User: I want to learn what makes an antibody Fv suit this target, a TRCF domain-containing protein from Enterobacteriaceae. Residues are numbered sequentially along each chain.
Target sequence: PALIPEDYLPDVHARLILYKRIANAPDEEGLRELQVEMIDRFGLLPDPAKNLMRLTLLKLQAEKLGILKVDAGPQGGRIEFAADTQVDPLVG
Starting design, heavy-chain then light-chain: VH: QVQLVESGGNVVQPGRSLRLSCTASGFTVSENFMHWVRQAPDKGLEWVAIIYRNSGRKFYADSVKGRFTISRDNSKDTLYLQMNSLRAEDTAVYYCAKELSEDNLSSSLGVWGQGTTVTVSS VL: DIQMTQSPSTLSASVGDRVTITCRASQSILNELAWYQQKPGKAPKLLIYKASSLESGVPSRFSGSGSGTEFTLTISGLQPDDFATYYCQQDFYRITFGQGTKVEIK

Modelled complex:
Amino acid sequence: PALIPEDYLPDVHARLILYKRIANAPDEEGLRELQVEMIDRFGLLPDPAKNLMRLTLLKLQAEKLGILKVDAGPQGGRIEFAADTQVDPLVG
Amino acid sequence: QVQLVESGGNVVQPGRSLRLSCTASGFTVSENFMHWVRQAPDKGLEWVAIIYRNSGRKFYADSVKGRFTISRDNSKDTLYLQMNSLRAEDTAVYYCAKELSEDNLSSSLGVWGQGTTVTVSS
Amino acid sequence: DIQMTQSPSTLSASVGDRVTITCRASQSILNELAWYQQKPGKAPKLLIYKASSLESGVPSRFSGSGSGTEFTLTISGLQPDDFATYYCQQDFYRITFGQGTKVEIK
């Protein structure tokens, strides 16, 4: 699974903000900064959150190669990050 | 052809300051995540500091925070470590290191300098 | 912080032996682990990254495995050049190294 677990961060609003910030990270360095911020504020990342970061990096790499542009032409990058949000039904 | 060369190691008394330099060739320092790692005599490796490639954001080990500053001069492709308020436990060989170039959220250190020795003793 | 514990601290082996060094992380780091070789008076040299990927120029007798919290470096058919100290390193957050494993000639 790739999500921010409720027992790591119970506040639904905070999780939604972080999902949005992760989805909008411009590059790998931005993702690193988010990782550091999360660890500093909430503690070491559980496996589902690490997986979310890795999947986001894969999405960024795919966009660089043009793959997501073709798949997400009508909807931009929204579909992939909506799917990540939908994997965490508590945040939805 | 990718190379890192450290310099500036010396023997100094406790409380003094020292600046280490690390000159890069074959790549651009500001396009890479750069680190300092140290090794006390007959001891293991200890990470000291990182400087991020684009933002230049810096992070430090707790043992040196507030005393050491990592920095770079992009016009010279040179990385620096300013070490203030030196203590005996800072005695070590200091290495600069470059991460592998892949964007992969990891800090595996693919290129290391030869090291420069800092000895802090009364 | 993520603590890295290597075992054994020292091992004695002969040329041709199969050597296994383990590294345990205090928290899951997925596959974010590297292995380094260091000889006296020299800088460490990267052997393995991402737990199992062999760095360019490293002999195929070196291999890495594991994920999560348990990782292994294996040297199949130990050579004289392999007598050194080996360090694992997690690189997910605020790099930490294992304490090292010295491989000595028997």
How does the starting design sit?

Reply: Everything here, from the structures to the verdicts, is computed, and nothing has been measured. In the model, the heavy-chain covers a charged helical stretch of the target. CDR-H2 does much of this: Y52 packs on target E29, R32 and E33, N54 and S55 hydrogen-bond to the glutamates, R53 and R57 form salt bridges with E28 and E33, and F59 packs on V36. In CDR-H1, F33 packs on E29 and R32. In CDR-H3, E99 pairs with R32, L105 packs on E28, M53 and L57, and D103 lies close to E28, a like charge. The light-chain covers the neighboring surface: L30 packs on target D47 and K50, E32 pairs with R54, F92 packs on L45, and Y93 packs on I39 and L44 and hydrogen-bonds to D40. This design is the first reference.

User: Start with heavy-chain S55, in CDR-H2. What does S55D do?

Reply: S55D is strongly disfavored by the calculation, so the reference stays. S55 hydrogen-bonds to target E29 and E33 through its side chain, and to E29 through its backbone too. For D55 the model finds no placement it can trust. A likely reason is charge: aspartate brings a negative group to a spot beside two glutamates.

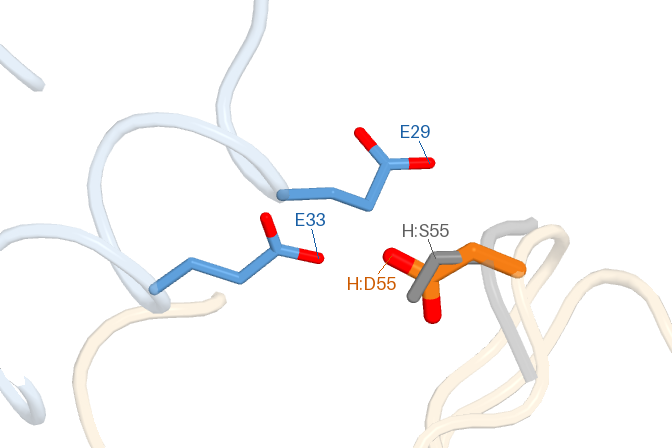
Heavy-chain S55D beside target E29 and E33, with the old side chain in gray, the new one in orange and the target in blue. In every panel, a dashed line is a polar contact in that particular model; the discussion ignores those that don't recur across predictions.

User: What if the same position becomes proline, S55P, together with F59L at the far end of CDR-H2?

Reply: The calculation disfavors this pair, and neither mutation is kept. The reference has S55 bonded to E29 and E33 and F59 packed on V36; the candidate has no dependable pose to compare. Proline has no hydroxyl to replace serine's side-chain hydrogen bonds, which may contribute, but the pair doesn't show how L59 fares alone.

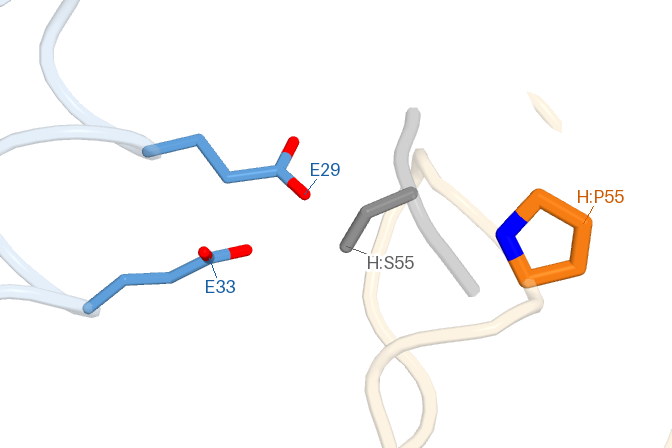
Heavy-chain S55P laid onto the earlier design's pose, near target E29 and E33.

User: Next is heavy-chain Y52R, combined with N104Y in CDR-H3.

Reply: Strongly disfavored, and the reference is unchanged. Y52 packs across target E29, R32 and E33, while N104 only grazes E28 and L57. Arginine could in principle attract the glutamates, but it also puts a positive charge near R32 and gives up the aromatic ring, a plausible cost. With no reliable pose, the two mutations can't be separated.

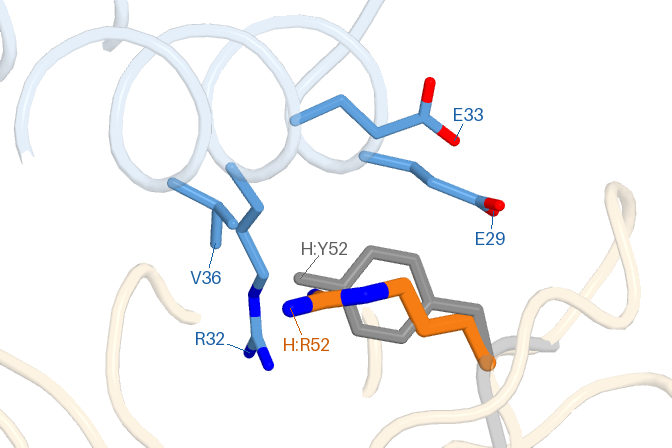
Heavy-chain Y52R laid onto the earlier design's pose, near target E29, R32, E33 and V36.

User: Consider N54F in CDR-H2 with D103Y in CDR-H3, both on the heavy-chain.

Reply: This candidate is also strongly disfavored by the calculation and is dropped. N54 hydrogen-bonds to target E29 through both side chain and backbone, and phenylalanine's side chain can't form such a bond, which may matter. D103 packs on E28 and L57, with a backbone hydrogen bond to Q61. D103Y removes the like charge near E28, yet the pair still fails to yield a convincing pose.

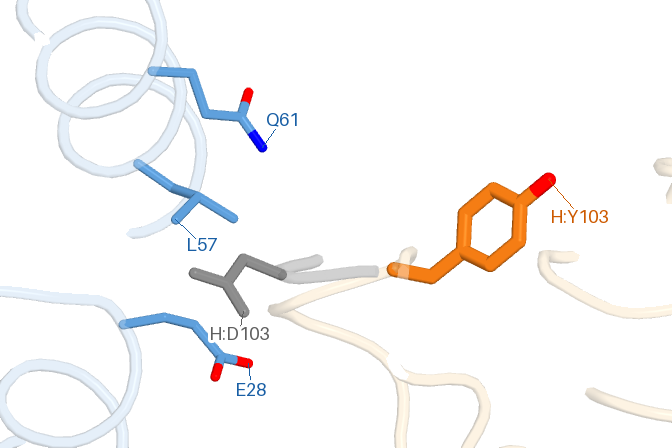
Heavy-chain D103Y laid onto the earlier design's pose, near target E28, L57 and Q61.

User: And F33Y in CDR-H1, paired with D103G in CDR-H3?

Reply: The calculation favors this pair, and both mutations carry forward into a new reference. Y33 keeps F33's packing on target E29 and R32, and adds packing and a hydrogen bond to E28. G103 makes only slight contact with E28, L57 and Q61, giving up D103's backbone bond to Q61. Losing a negative charge beside E28 probably helps, but the two mutations share the credit.

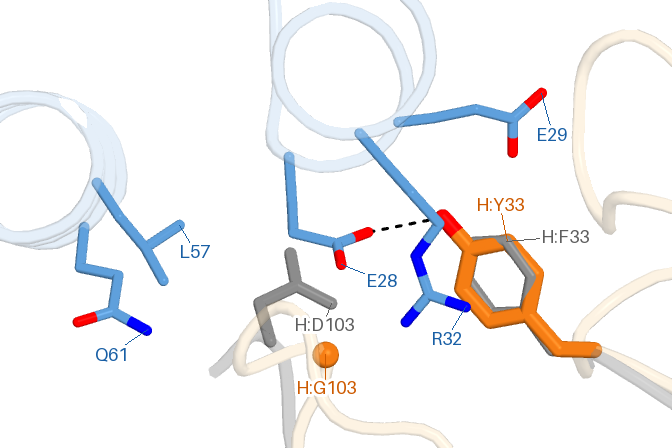
Heavy-chain F33Y and D103G, near target E28, E29, R32, L57 and Q61.

User: On that reference, what about two threonines in CDR-H2, Y52T and S55T?

Reply: The pair is strongly disfavored, leaving the reference as it was. Y52 still packs on target E29, R32 and E33, and S55 still bonds to E29 and E33, but the candidate's own contacts can't be read with confidence. Threonine at 52 is smaller and has no ring, so lost packing is a reasonable suspicion; T55 keeps a hydroxyl, and its share is unknown.

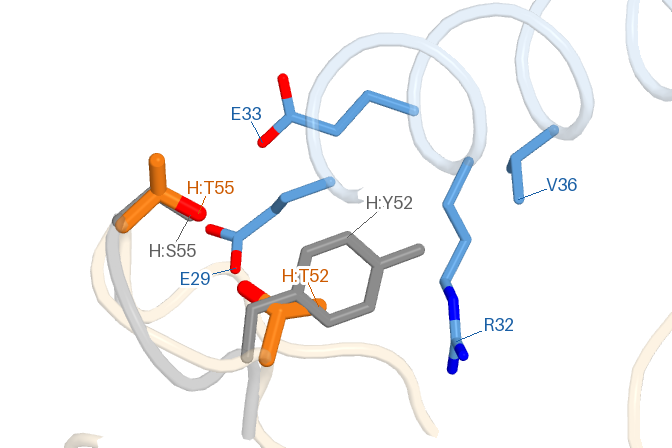
Heavy-chain Y52T and S55T laid onto the earlier design's pose, near target E29, R32, E33 and V36.

User: Try Y52D on the heavy-chain with L30F in CDR-L1 of the light-chain.

Reply: By the calculation, this combination is strongly disfavored, and neither mutation is adopted. Heavy-chain D52 would place a negative charge where Y52 packs against two glutamates, a probable problem. Light-chain L30 packs on target D47 and K50; whether F30 could do the same is left open, because the model isn't sure of the pose.

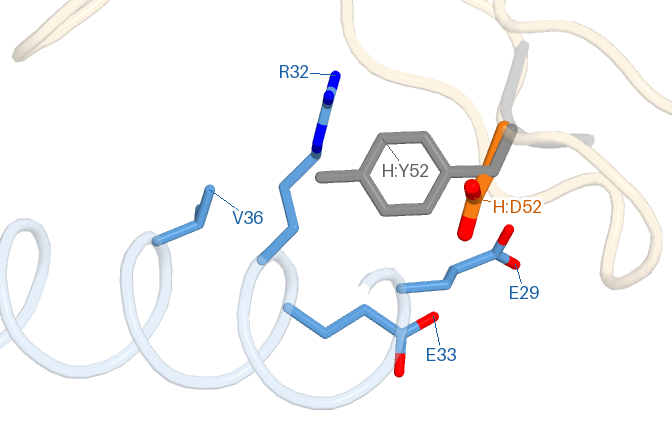
Heavy-chain Y52D laid onto the earlier design's pose, near target E29, R32, E33 and V36.

User: What about Y52G with G56Q, both in CDR-H2?

Reply: The outcome is again strongly disfavored, with no change of reference. Glycine has no side chain to replace Y52's packing on target E29, R32 and E33, which likely hurts. G56 touches E29 only lightly, and with no trustworthy pose nothing can be said about Q56 by itself.

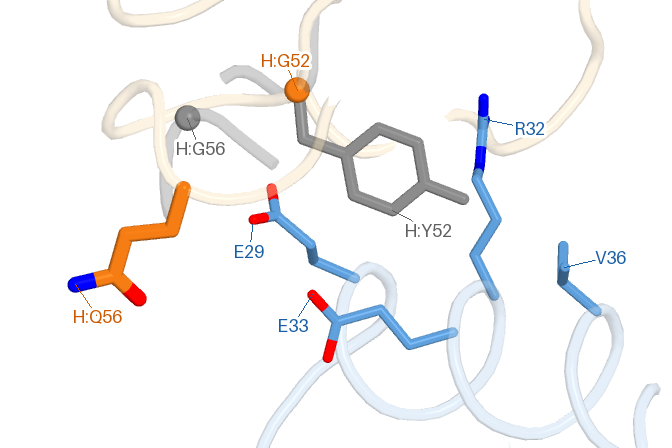
Heavy-chain Y52G and G56Q laid onto the earlier design's pose, near target E29, R32, E33 and V36.

User: Now the light-chain alone: F92D in CDR-L3.

Reply: F92D is favored by the calculation and joins the reference. F92 packs on target L44, L45 and K50, whereas D92 holds no steady contact. Elsewhere, light-chain S28 gains a hydrogen bond to D47 and a backbone one to K50, while heavy-chain S107 loses its bond to R32. These contacts don't clearly explain the gain; they suggest only that F92's packing is dispensable.

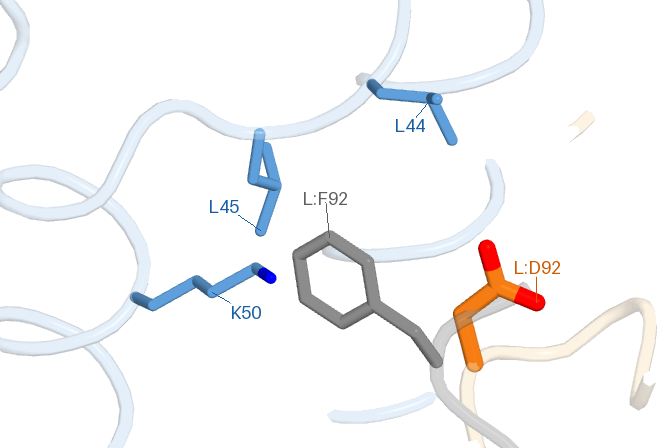
Light-chain F92D, near target L44, L45 and K50.

User: With D92 in place, how do Y52Q and S55D on the heavy-chain fare together?

Reply: The calculation disfavors them, so both are left out. Q52 packs on target E33 and V36, losing E29 and R32. D55 keeps only a backbone hydrogen bond, now to E33, and its charge sits close to that glutamate, which probably counts against it. The surroundings shift too: Y33 turns from E28 to E33, and R53 loses its salt bridge with E28.

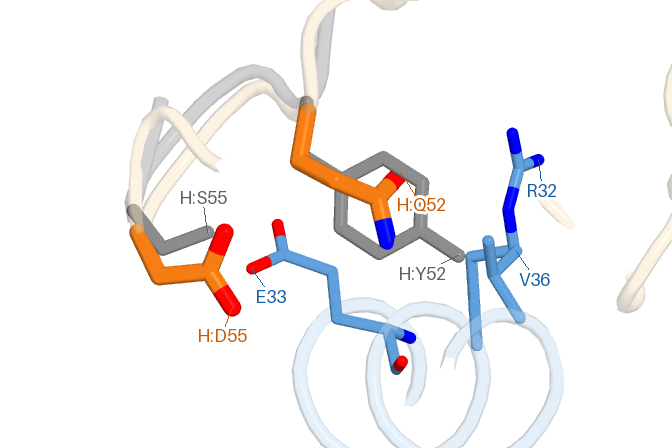
Heavy-chain Y52Q and S55D with the old binder laid onto the new pose, near target R32, E33 and V36.

User: What does Y33A do, in CDR-H1?

Reply: It is strongly disfavored, and Y33 remains in the reference. Y33 packs on target E28, E29 and R32 and hydrogen-bonds to E28; A33 merely brushes E29. Its neighbors lose contacts as well, including the R53 salt bridge with E28 and S55's backbone bond to E29, though R57 gains a salt bridge with E37. Alanine is probably too small to fill the tyrosine's place.

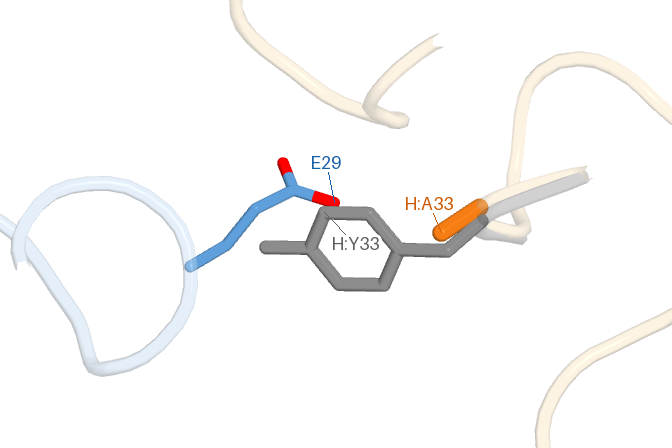
Heavy-chain Y33A with the old binder laid onto the new pose, near target E29.

User: Then S107N in CDR-H3, with light-chain E32Y in CDR-L1?

Reply: This one is neutral by the calculation, neither favored nor disfavored, so the reference stands. In the current reference, S107 and E32 make only slight contact with target R32 and R54. N107 does no more than S107, while Y32 packs on R54. Heavy-chain Y33 loses its packing on E28, and light-chain Y93 its hydrogen bond to D40, so gains and losses may roughly cancel.

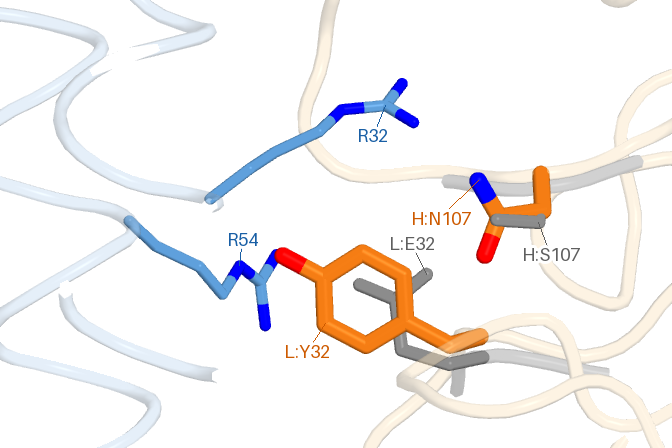
Light-chain E32Y and heavy-chain S107N, near target R32 and R54.

User: Can Y52Q be judged on its own?

Reply: Yes, and alone it is strongly disfavored, so Y52 stays. Q52 keeps packing on target E29 but loses R32 and E33, most likely because glutamine lacks the tyrosine's broad ring. A salt bridge between R57 and E33 appears without rescuing the candidate. Why the earlier pair with S55D is less severely disfavored isn't clear from the contacts.

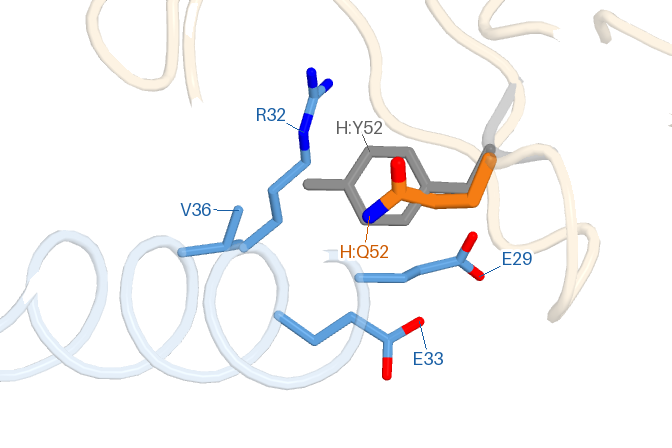
Heavy-chain Y52Q, near target E29, R32, E33 and V36.

User: On the light-chain, what about S28L in CDR-L1 and Y93T in CDR-L3?

Reply: Together they are strongly disfavored, and the reference keeps S28 and Y93. L28 packs on target D47 but loses the side-chain hydrogen bond there. T93 still packs on I39, yet gives up V36 and the hydrogen bond to D40, perhaps because it is shorter. The heavy-chain also loses several bonds, and the share of each mutation is unresolved.

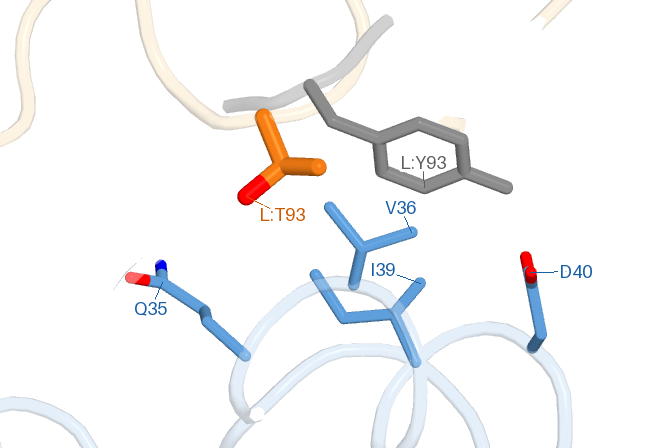
Light-chain Y93T, near target Q35, V36, I39 and D40.

User: Back on the heavy-chain, consider Y33G with S55T.

Reply: The calculation strongly disfavors this candidate, and nothing is carried forward. Glycine leaves no side chain to replace Y33's contacts with target E28, E29 and R32, a likely weakness. T55 retains a hydroxyl, but with no settled pose, whether it can still reach E29 and E33 isn't known.

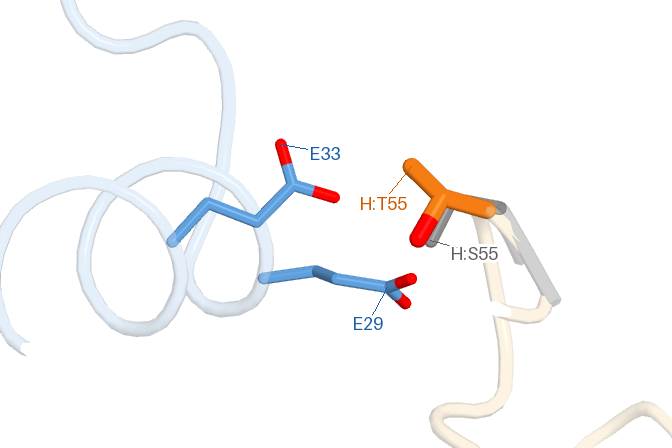
Heavy-chain S55T laid onto the earlier design's pose, near target E29 and E33.

User: And heavy-chain F59L again, this time with light-chain Y93R?

Reply: The pair is favored by the calculation, and both mutations enter the reference. L59 still packs on target V36. R93 packs on R32, Q35, V36 and I39 and hydrogen-bonds to Q35, in exchange for Y93's bond to D40. Its longer reach may outweigh the like charge of nearby R32. R57 gains a salt bridge with E33, while L105 loses packing on L31 and R32. The credit can't be divided.

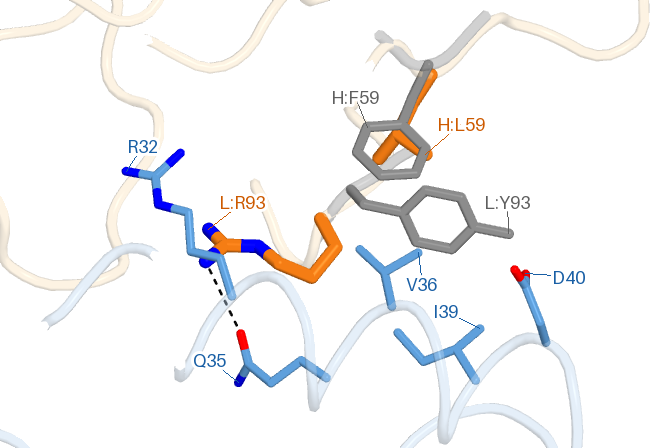
Light-chain Y93R and heavy-chain F59L, near target R32, Q35, V36, I39 and D40.

User: Which design stands at the end, and what should I take from it?

Reply: The last reference is the overall best, strongly favored over the starting design. It carries heavy-chain F33Y, F59L and D103G, and light-chain F92D and Y93R.
Final design, heavy-chain then light-chain: VH: QVQLVESGGNVVQPGRSLRLSCTASGFTVSENYMHWVRQAPDKGLEWVAIIYRNSGRKLYADSVKGRFTISRDNSKDTLYLQMNSLRAEDTAVYYCAKELSEGNLSSSLGVWGQGTTVTVSS VL: DIQMTQSPSTLSASVGDRVTITCRASQSILNELAWYQQKPGKAPKLLIYKASSLESGVPSRFSGSGSGTEFTLTISGLQPDDFATYYCQQDDRRITFGQGTKVEIK

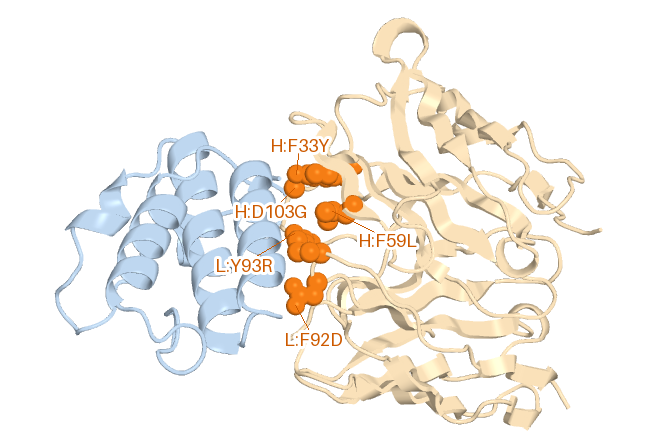
The whole final complex, with the target in pale blue, the binder in pale orange and the side chains that differ from the start as orange spheres.

User: So what does this target want from a binder?

Reply: The predictions favor a heavy-chain that meets the target's E28, E29, R32 and E33 with aromatic, polar and well-placed charged side chains. Position 52 wants tyrosine: Q alone is strongly disfavored, and R, T, D and G all fail in combinations. Position 33 wants a large aromatic; Y33 belongs to a favored pair, and alanine is strongly disfavored there. Position 55 is best left as serine, since D alone fails, as do P and T in company. R53 and R57 suit the glutamates, and E99 suits R32.

Avoid adding negative charge beside those glutamates. Removing it at 103 coincides with a gain when glycine comes with F33Y, but not when tyrosine comes with N54F. At 59, leucine can keep the packing on V36, though its own effect is never isolated.

On the light-chain, position 93 seems to want a side chain long enough to reach target Q35, V36 and I39; arginine fits that in a favored pair, and threonine appears in a disfavored one. Position 92 doesn't need its aromatic ring, and aspartate is preferred there for reasons the contacts leave unclear. S28, L30 and N31 make useful-looking contacts with D47, K50 and R54, but no mutation tests any of them alone. Whether any of these designs really binds remains unknown.